# Side-chain replacements in a minibinder against a Streptomyces FAD-binding domain-containing protein

The starting design was an 82-residue helical minibinder that lay with its first and third helices against a mostly helical surface of the target, an FAD-binding domain-containing protein from Streptomyces sp. SS1-1. All structures and binding outcomes described here were computed, and none was measured.

Target sequence: MRVPVGERRLRPGRPGRRADLDRPGVQDAVNLGWKLAAVARGTSPDSLLDTYHDERHPVGARLLMNTRAQGMIFLGGPEADPVRAVFGELMELEDVRRRLAGIVSHLDVTYDLGPGTHPLLGRRLPPRPLELPDGTRTGTPDLLHPARGVLLDLAGDPAPREAAARWTDTVTVVTARPEDPAAFAGATALLVRPDGHVAWAAGGDSARDDVAAGVDRLVEALHHCFGSPEVA

Starting binder sequence: SLEFAEREFIKAAKKFLKKLRKGKIKSKKDLKVRAKRMFEKVIKKVRKEAGGGDVSEELVEYLFMMFEFLLEAVENEEEKNQ

In silico complex, binder last:
């Protein structure tokens, strides 16, 4: 098998493909893309790129393993017939189908993004309805921007809002009321990366871990993801 | 290996982005030429680590995807600076 470098053209971005979260490669790209953009812009340190390896290497290794296994099962010769038969019987089980779908989708990935025990920490922000202070209804997916983080204030707490507001060019501060607070595991504030993953969380059971939920840790997460703040 | 390929990509991306920030990339055409050369160098290093043999198609596609995103990020930043 030759590397088809001459046959695979480098192309500018495809906005439609980036919006299609059904494809595993698109979700891997969402992690890398915002980090590359932030470093290219000069707003984040080069060390942000090192976190791609730490966060996505286990996911990428699992994908390559799964692709190789499928190739052996479905493209293998007659020697693979017994394995295909057993795999087919296993696929009749709903749990097996669901686990394999989860591997391919990558939608349930949790990154190790910092100290704390909040259930959303490291996870993708759930797609849930929110109400803005002016009564406008919106959803969490509408808050995300490829170039900006979001400080989502769910409780009207000025401390995390004021801390995050210092990142004028790289973080948007949003106060909103969740329609279903349980979907946010009782969070009172969340720092959300451009890829939708929660880098810091306050509220819920994390209230017993004041250090991890404190503003000092929020500021550390902001520096890690977005570099130095702008002077207001 | 995947680990080696990822580390080589990250090293190359850091060097490429430093050149971009220093203004050494003169045009959109120059940017694409430099990105292609960078990709070819990373692929060559990955093949050398594998002993000169074939590198799996899946790994090549993974690296290509990473380079597509580097190119997109850089092209978007150049357009904002116009």
């Amino acid at each position: 098998m030759r590397v088809p470098v001459g046959e695979r053209r480098l192309r500018p971005g495809r906005p439609g493909r980036r919006a299609d979260l059904d494809r595993p490669g698109v979700q891997d790209a969402v992690n890398l893309g915002w980090k590359l953009a932030a470093v290219a812009r000069g707003t984040s340190p080069d060390s942000l790129l090192d976190t791609y390896h730490d966060e996505r290497h286990p996911v990428g290794a699992r994908l390559l393993m799964n692709t190789r296994a499928q190739g052996m099962i479905f493209l293998g010769g007659p020697e693979a017939d017994p394995v295909r038969a057993v795999f087919g019987e296993l696929m009749e089980l709903e749990d097996v189908r669901r686990r394999l779908a989860g591997i391919v989708s990558h939608l349930d990935v949790t990154y190790d993004l910092g100290p704390g025990t909040h259930p959303l920490l490291g996870r993708r922000l759930p797609p849930r309805p929110l109400e803005l202070p002016d009564g406008t209804r919106t959803g969490t997916p509408d808050l995300l921007h490829p170039a900006r983080g979001v400080l989502l204030d769910l409780a009207g707490d000025p401390a995390p809002r004021e801390a995050a507001a210092r990142w004028t060019d790289t973080v948007t501060v949003v106060t909103a009321r969740p329609e279903d607070p349980a979907a946010f595991a009782g969070a009172t504030a969340l720092l959300v990366r451009p890829d939708g993953h929660v880098a810091w969380a306050a509220g819920g059971d994390s209230a017993r871990d004041d250090v991890a939920a404190g503003v000092d840790r929020l500021v550390e997460a902001l520096h890690h993801c977005f570099g130095s703040p702008e002077v207001a | 290996s995947l680990e080696f390929a990822e580390r080589e990509f990250i090293k190359a991306a850091k060097k490429f982005l430093k050149k971009l920030r220093k203004g050494k990339i003169k045009s959109k055409k120059d940017l694409k030429v430099r990105a292609k050369r960078m990709f070819e160098k990373v692929i060559k290093k990955v093949r050398k680590e594998a002993g000169g043999g074939d590198v799996s198609e899946e790994l090549v596609e993974y690296l290509f995807m990473m380079f597509e995103f580097l190119l997109e990020a850089v092209e978007n930043e150049e357009e904002k600076n116009q």

On binder helix 1, Ile10 and Leu17 made nonpolar contacts, while Lys14 and Arg21 formed salt bridges with target Asp50 and Asp46, respectively. Helix 3 laid Met66, Phe69, Leu70 and Ala73 along target Ala29, Leu32, Leu36 and Ala37. Each mutant was made from, and compared with, the best design so far, called the working design.

## 1. E72Q and E77D

The mutant carrying E72Q and E77D ranked lower than the starting design. Binder Glu72 had no steady contact, whereas Glu77 had formed a salt bridge with target Arg41. A shorter aspartate might reach that partner poorly, but the mutant could not be placed reliably on the target.

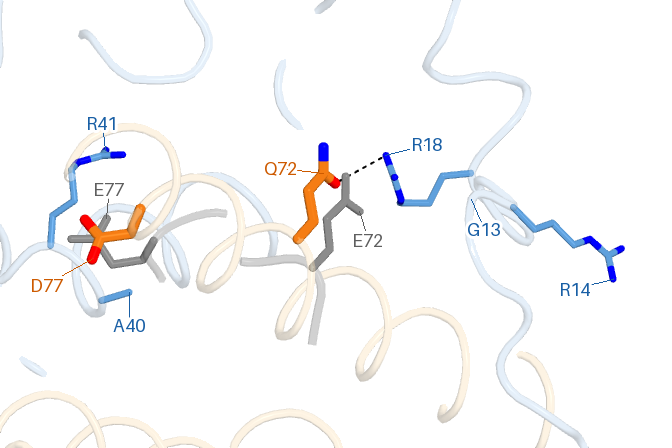
E77D and E72Q with target residues including Arg14 and Arg41; old side chains are gray, new ones orange and target residues blue. These views use one predicted model apiece and draw its polar contacts as dashes; the discussion ignores those that don't recur across predictions.

## 2. E57S and E77D

Pairing E57S with E77D also came out behind in the prediction. Both replacements altered helix 3 salt bridges, to target Arg8 and Arg41 respectively. Weaker charge pairing was a plausible cause, although the binding geometry was uncertain and neither replacement was tested alone.

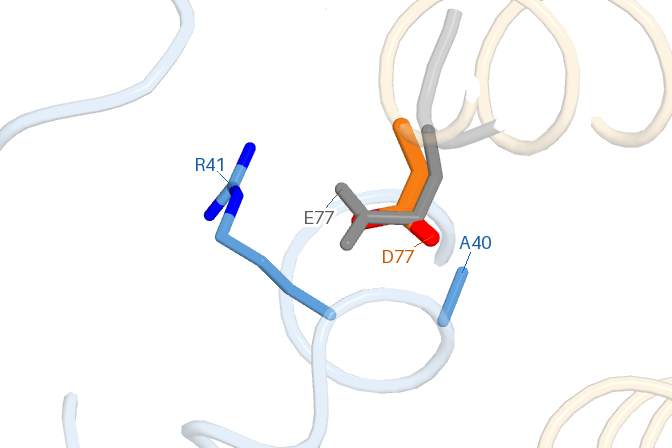
E77D overlaid on the earlier pose, beside target Ala40 and Arg41.

## 3. A73G and E75L

With A73G and E75L, the binder ranked lower. Its Ala73 had rested against target Leu36 and Ala37, while Glu75 had no consistent partner. Glycine removes the contacting methyl group and tends to loosen helices, which may explain why no dependable pose emerged.

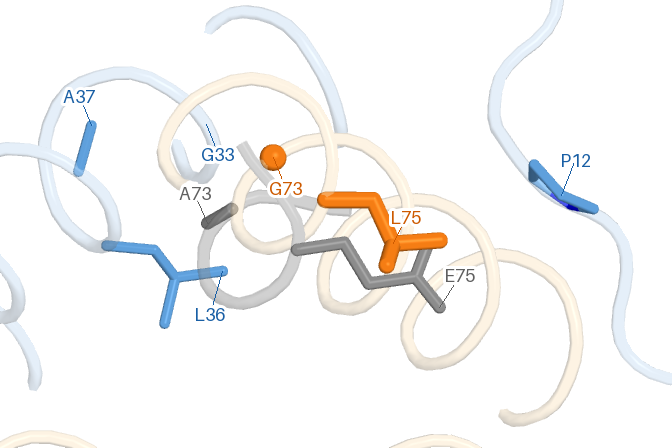
A73G and E75L with target Pro12, Gly33, Leu36 and Ala37.

## 4. E3L and I10V

The helix 1 replacements E3L and I10V came out behind. Binder Glu3 had touched target His53, and Ile10 had met target Leu49. The smaller valine may have left a gap, but the new complex was too uncertain to show this.

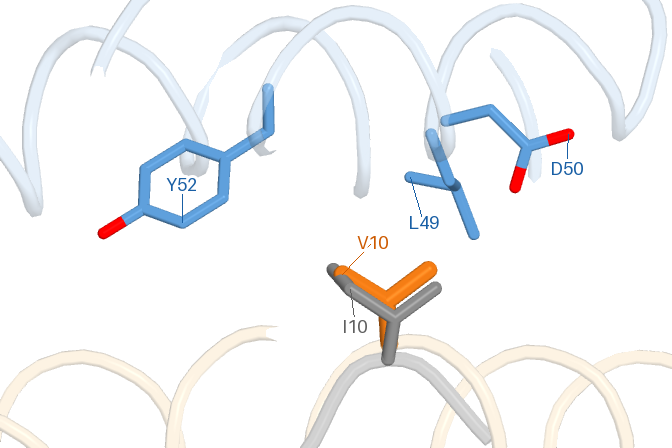
I10V with target Leu49, Asp50 and Tyr52.

## 5. E3L and S56Q

Combining E3L with S56Q gave a lower-ranking mutant, whose placement was unresolved. Leucine removed a polar group beside target His53, and glutamine lengthened a loop residue that had only grazed target Arg68. Either could have been responsible.

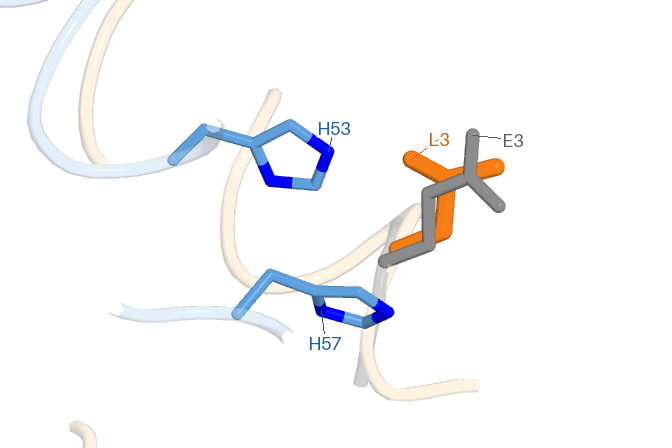
E3L overlaid on the earlier pose, beside target His53 and His57.

## 6. S56Q

On its own, S56Q ranked lower, again without a reliable pose. The preceding loss therefore need not have come from E3L. The marginal contact between binder Ser56 and target Arg68 did not explain this sensitivity.

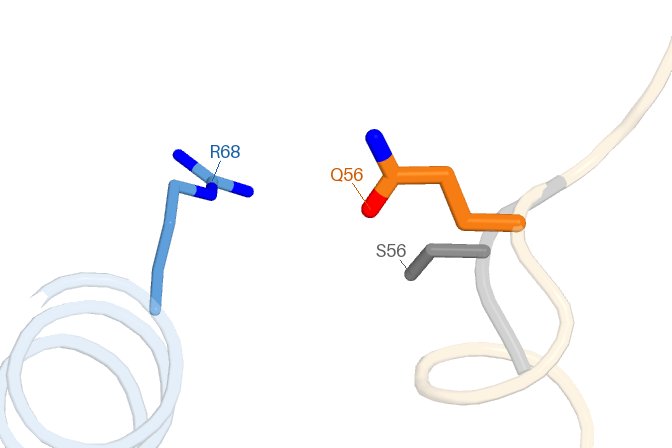
S56Q with target Arg68.

## 7. E3K and K14N

The prediction put the E3K and K14N mutant behind the working design. E3K reversed a charge beside target His53, while K14N removed the positive charge paired with target Asp50. A short, neutral asparagine probably suited that acidic patch less well, though the new contacts could not be established.

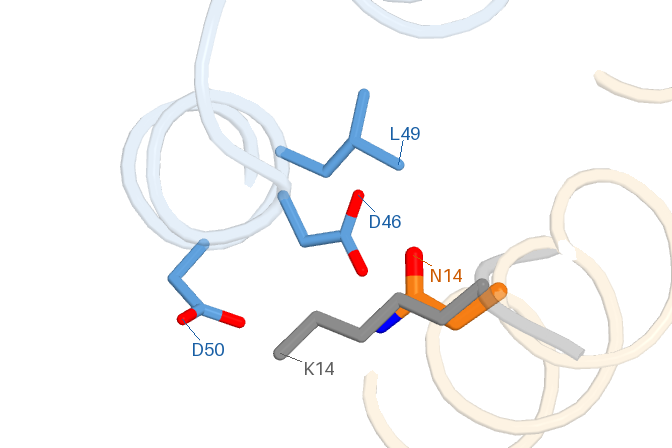
K14N overlaid on the earlier pose, near target Asp46, Leu49 and Asp50.

## 8. R21Q and V55A

R21Q together with V55A ranked lower. Binder Arg21 had combined a hydrogen bond to the backbone of target Val39 with a salt bridge to Asp46, whereas binder Val55 lay in a loop without steady contact. Glutamine cannot form that salt bridge, a possible reason why the mutant found no convincing position.

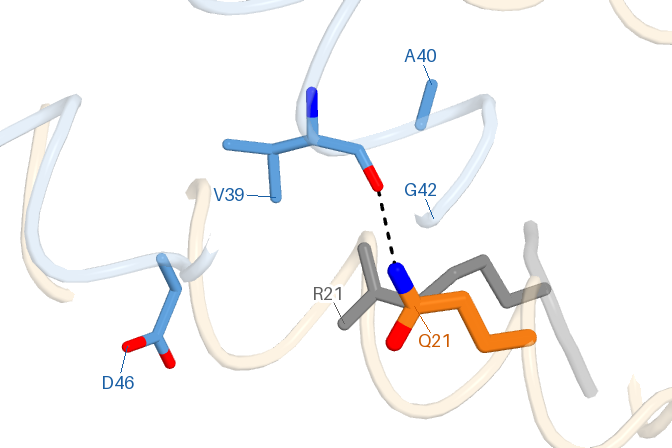
R21Q with target Val39, Ala40, Gly42 and Asp46.

## 9. R7L and V60L

R7L together with V60L came out ahead, and this mutant became the working design. Binder Arg7 had only brushed target His53, but Leu7 settled against it. The pose shifted, bringing binder Glu6 and Ile10 against the same histidine and taking Phe9 away from target Leu32. Closer packing around the histidine ring may have helped. Position 60 made no steady contact before or after, although an effect within the binder remained possible.

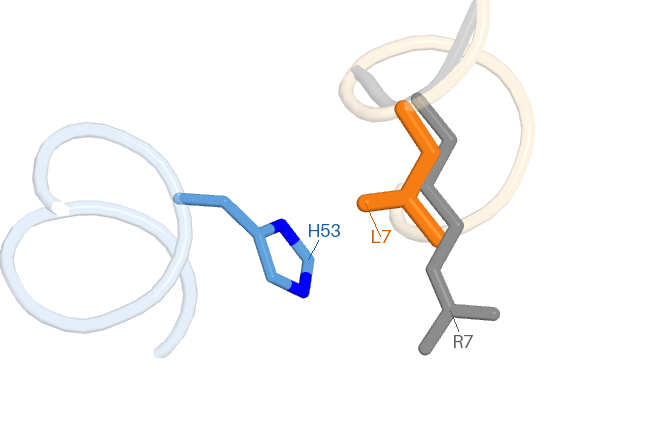
R7L with target His53.

## 10. L20Y and F64Y

Adding L20Y and F64Y ranked higher still, and both were kept. The larger binder Tyr20 rested on target Ala40, which leucine had scarcely reached. Position 64, initially against target Arg9 and Leu10, now lacked a steady partner with either side chain. Binder Arg21 gained packing against target Val39, while Leu2 and Met65 lost target Ala61 and Gly25, respectively. Fuller coverage of Val39 and Ala40 may have contributed, but the replacements were not separated.

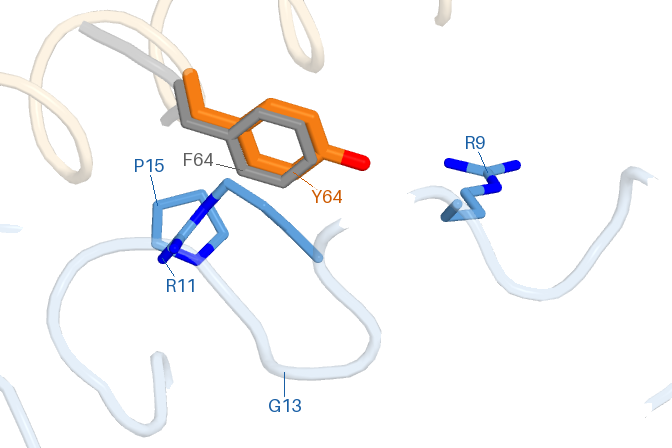
F64Y, with the old binder overlaid on the new pose, and target Arg9, Arg11, Gly13 and Pro15.

## 11. K14R and L17V

The K14R and L17V mutant ranked far lower. Binder Arg14 kept the salt bridge to target Asp50 and hydrogen-bonded to the Asp46 backbone, and Val17 still met target Val39 and Ala40. However, the pose shifted: binder Glu6 lost its hydrogen bond to target His53 and approached the like-charged Asp28, and binder Ala73 left target Leu36. These distant changes may have outweighed the packing gained elsewhere.

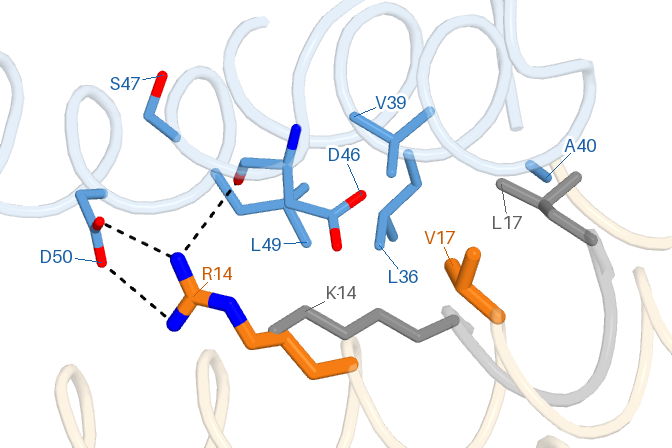
K14R and L17V with target residues including Val39, Ala40, Asp46 and Asp50.

## 12. F69L

The single replacement F69L came out ahead and was carried forward. Leucine retained the contacts that phenylalanine had made with target Ala29 and Leu32. As the pose adjusted, binder Met65 reached target Ala29 and Glu6 met target Tyr52, although Tyr20 left target Ala40. The smaller hydrophobic side chain probably let the helices fit together better.

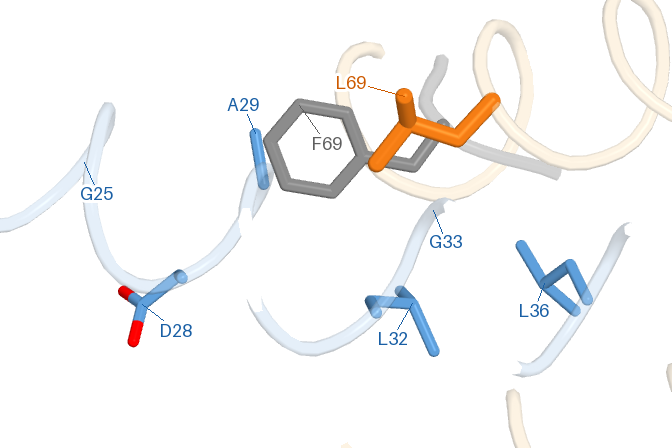
F69L with target residues including Ala29, Leu32 and Gly33.

## 13. L69N and L70Q

Introducing L69N and L70Q left the mutant far behind, with no trustworthy pose. The two binder leucines had covered target Ala29, Leu32 and Leu36. Polar amides would likely be costly to bury against these side chains, which offer no hydrogen-bond partners.

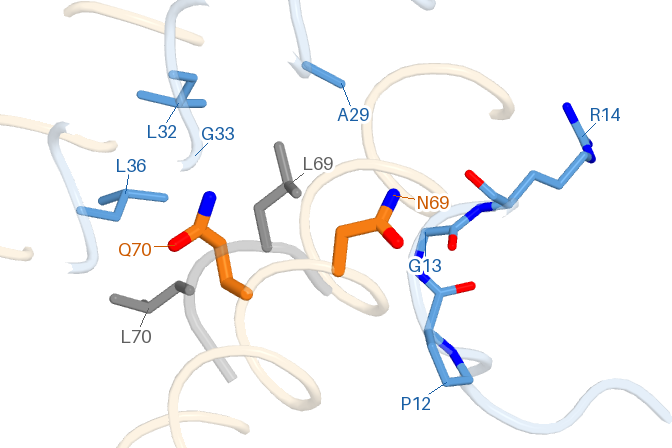
L69N and L70Q overlaid on the earlier pose, with target residues including Ala29, Leu32 and Leu36.

## 14. L17I and K36E

L17I with K36E ranked about level with the working design and was not adopted. Binder Ile17 preserved the contacts with target Val39 and Ala40, and Glu36 gave up only a faint touch on target Met1. Binder Arg21 moved its backbone hydrogen bonding from target Val39 to Ala40 and Arg41, apparently an even exchange.

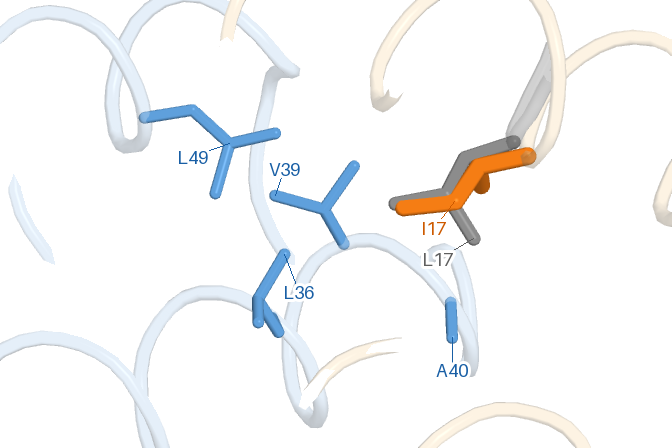
L17I with target Leu36, Val39, Ala40 and Leu49.

## 15. A13F and E68R

A13F combined with E68R ranked far lower and could not be positioned with confidence. Binder Ala13 had lain just within reach of target Leu36 and Leu49, while Glu68 had no stable contact. Phenylalanine may have overfilled that space, though the charge reversal could also have mattered.

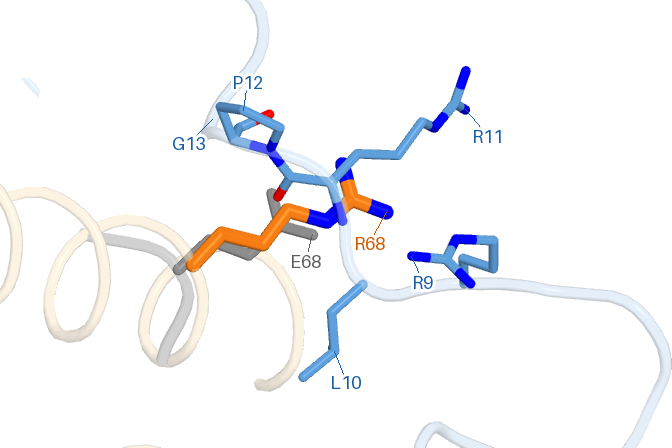
E68R overlaid on the earlier pose, with target Arg9 through Gly13.

## 16. E40L

E40L left the ranking essentially unchanged and was not retained. On binder helix 2, Glu40 had only skimmed target Met1, and leucine made no lasting contact, consistent with a peripheral position.

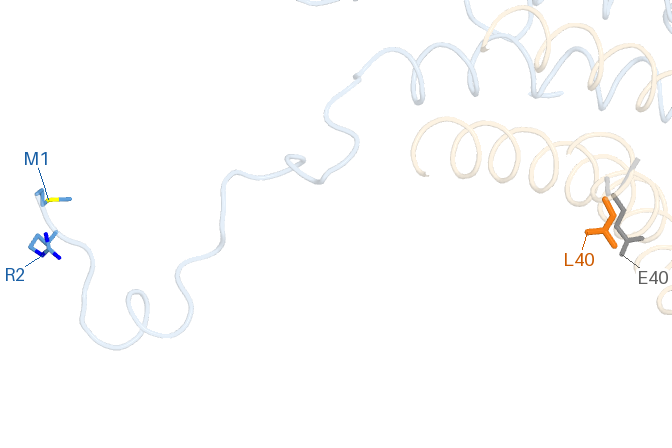
E40L with target Met1 and Arg2.

## The final design and what the target favors

The best design was mutant 12, carrying R7L, L20Y, V60L, F64Y and F69L. It ranked far higher than the start, and its interface was predicted with confidence.

Final binder sequence: SLEFAELEFIKAAKKFLKKYRKGKIKSKKDLKVRAKRMFEKVIKKVRKEAGGGDVSEELLEYLYMMFELLLEAVENEEEKNQ

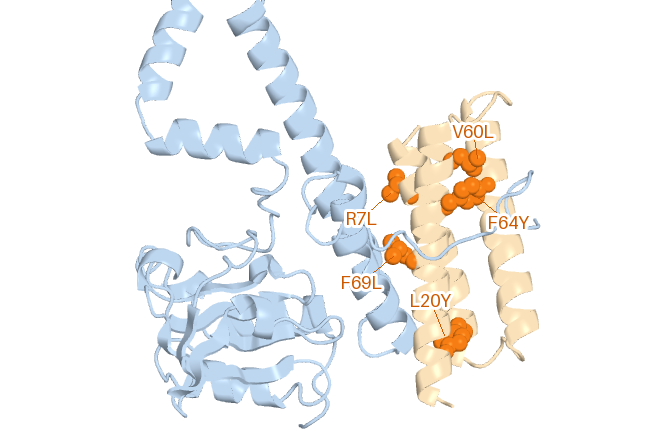
The final complex, with the target pale blue, the binder pale orange and side chains that differ from the start as orange spheres.

The predictions favored a hydrophobic face of moderate bulk across two binder helices. On helix 1, Leu7 and Ile10 covered target His53 and Leu49, and leucine or isoleucine at position 17 met target Val39 and Ala40. On helix 3, Met65, Met66, Leu69, Leu70 and Ala73 followed the nonpolar strip from target Ala29 to Ala37, with leucine preferred to phenylalanine at position 69.

Polar binder residues bordered this face. Glu6, Tyr62 and Arg21 hydrogen-bonded to target His53, Tyr52 and the Val39 backbone, respectively, while Lys14 and Glu77 paired with target Asp50 and Arg41.

The predictions disfavored glutamine at binder position 56. On the weaker evidence of paired replacements, they also argued against polar residues at 69 and 70, a bulky ring at 13, glycine at 73, valine at 10 or 17, and shortening or neutralizing the charged side chains at 14, 21 and 77.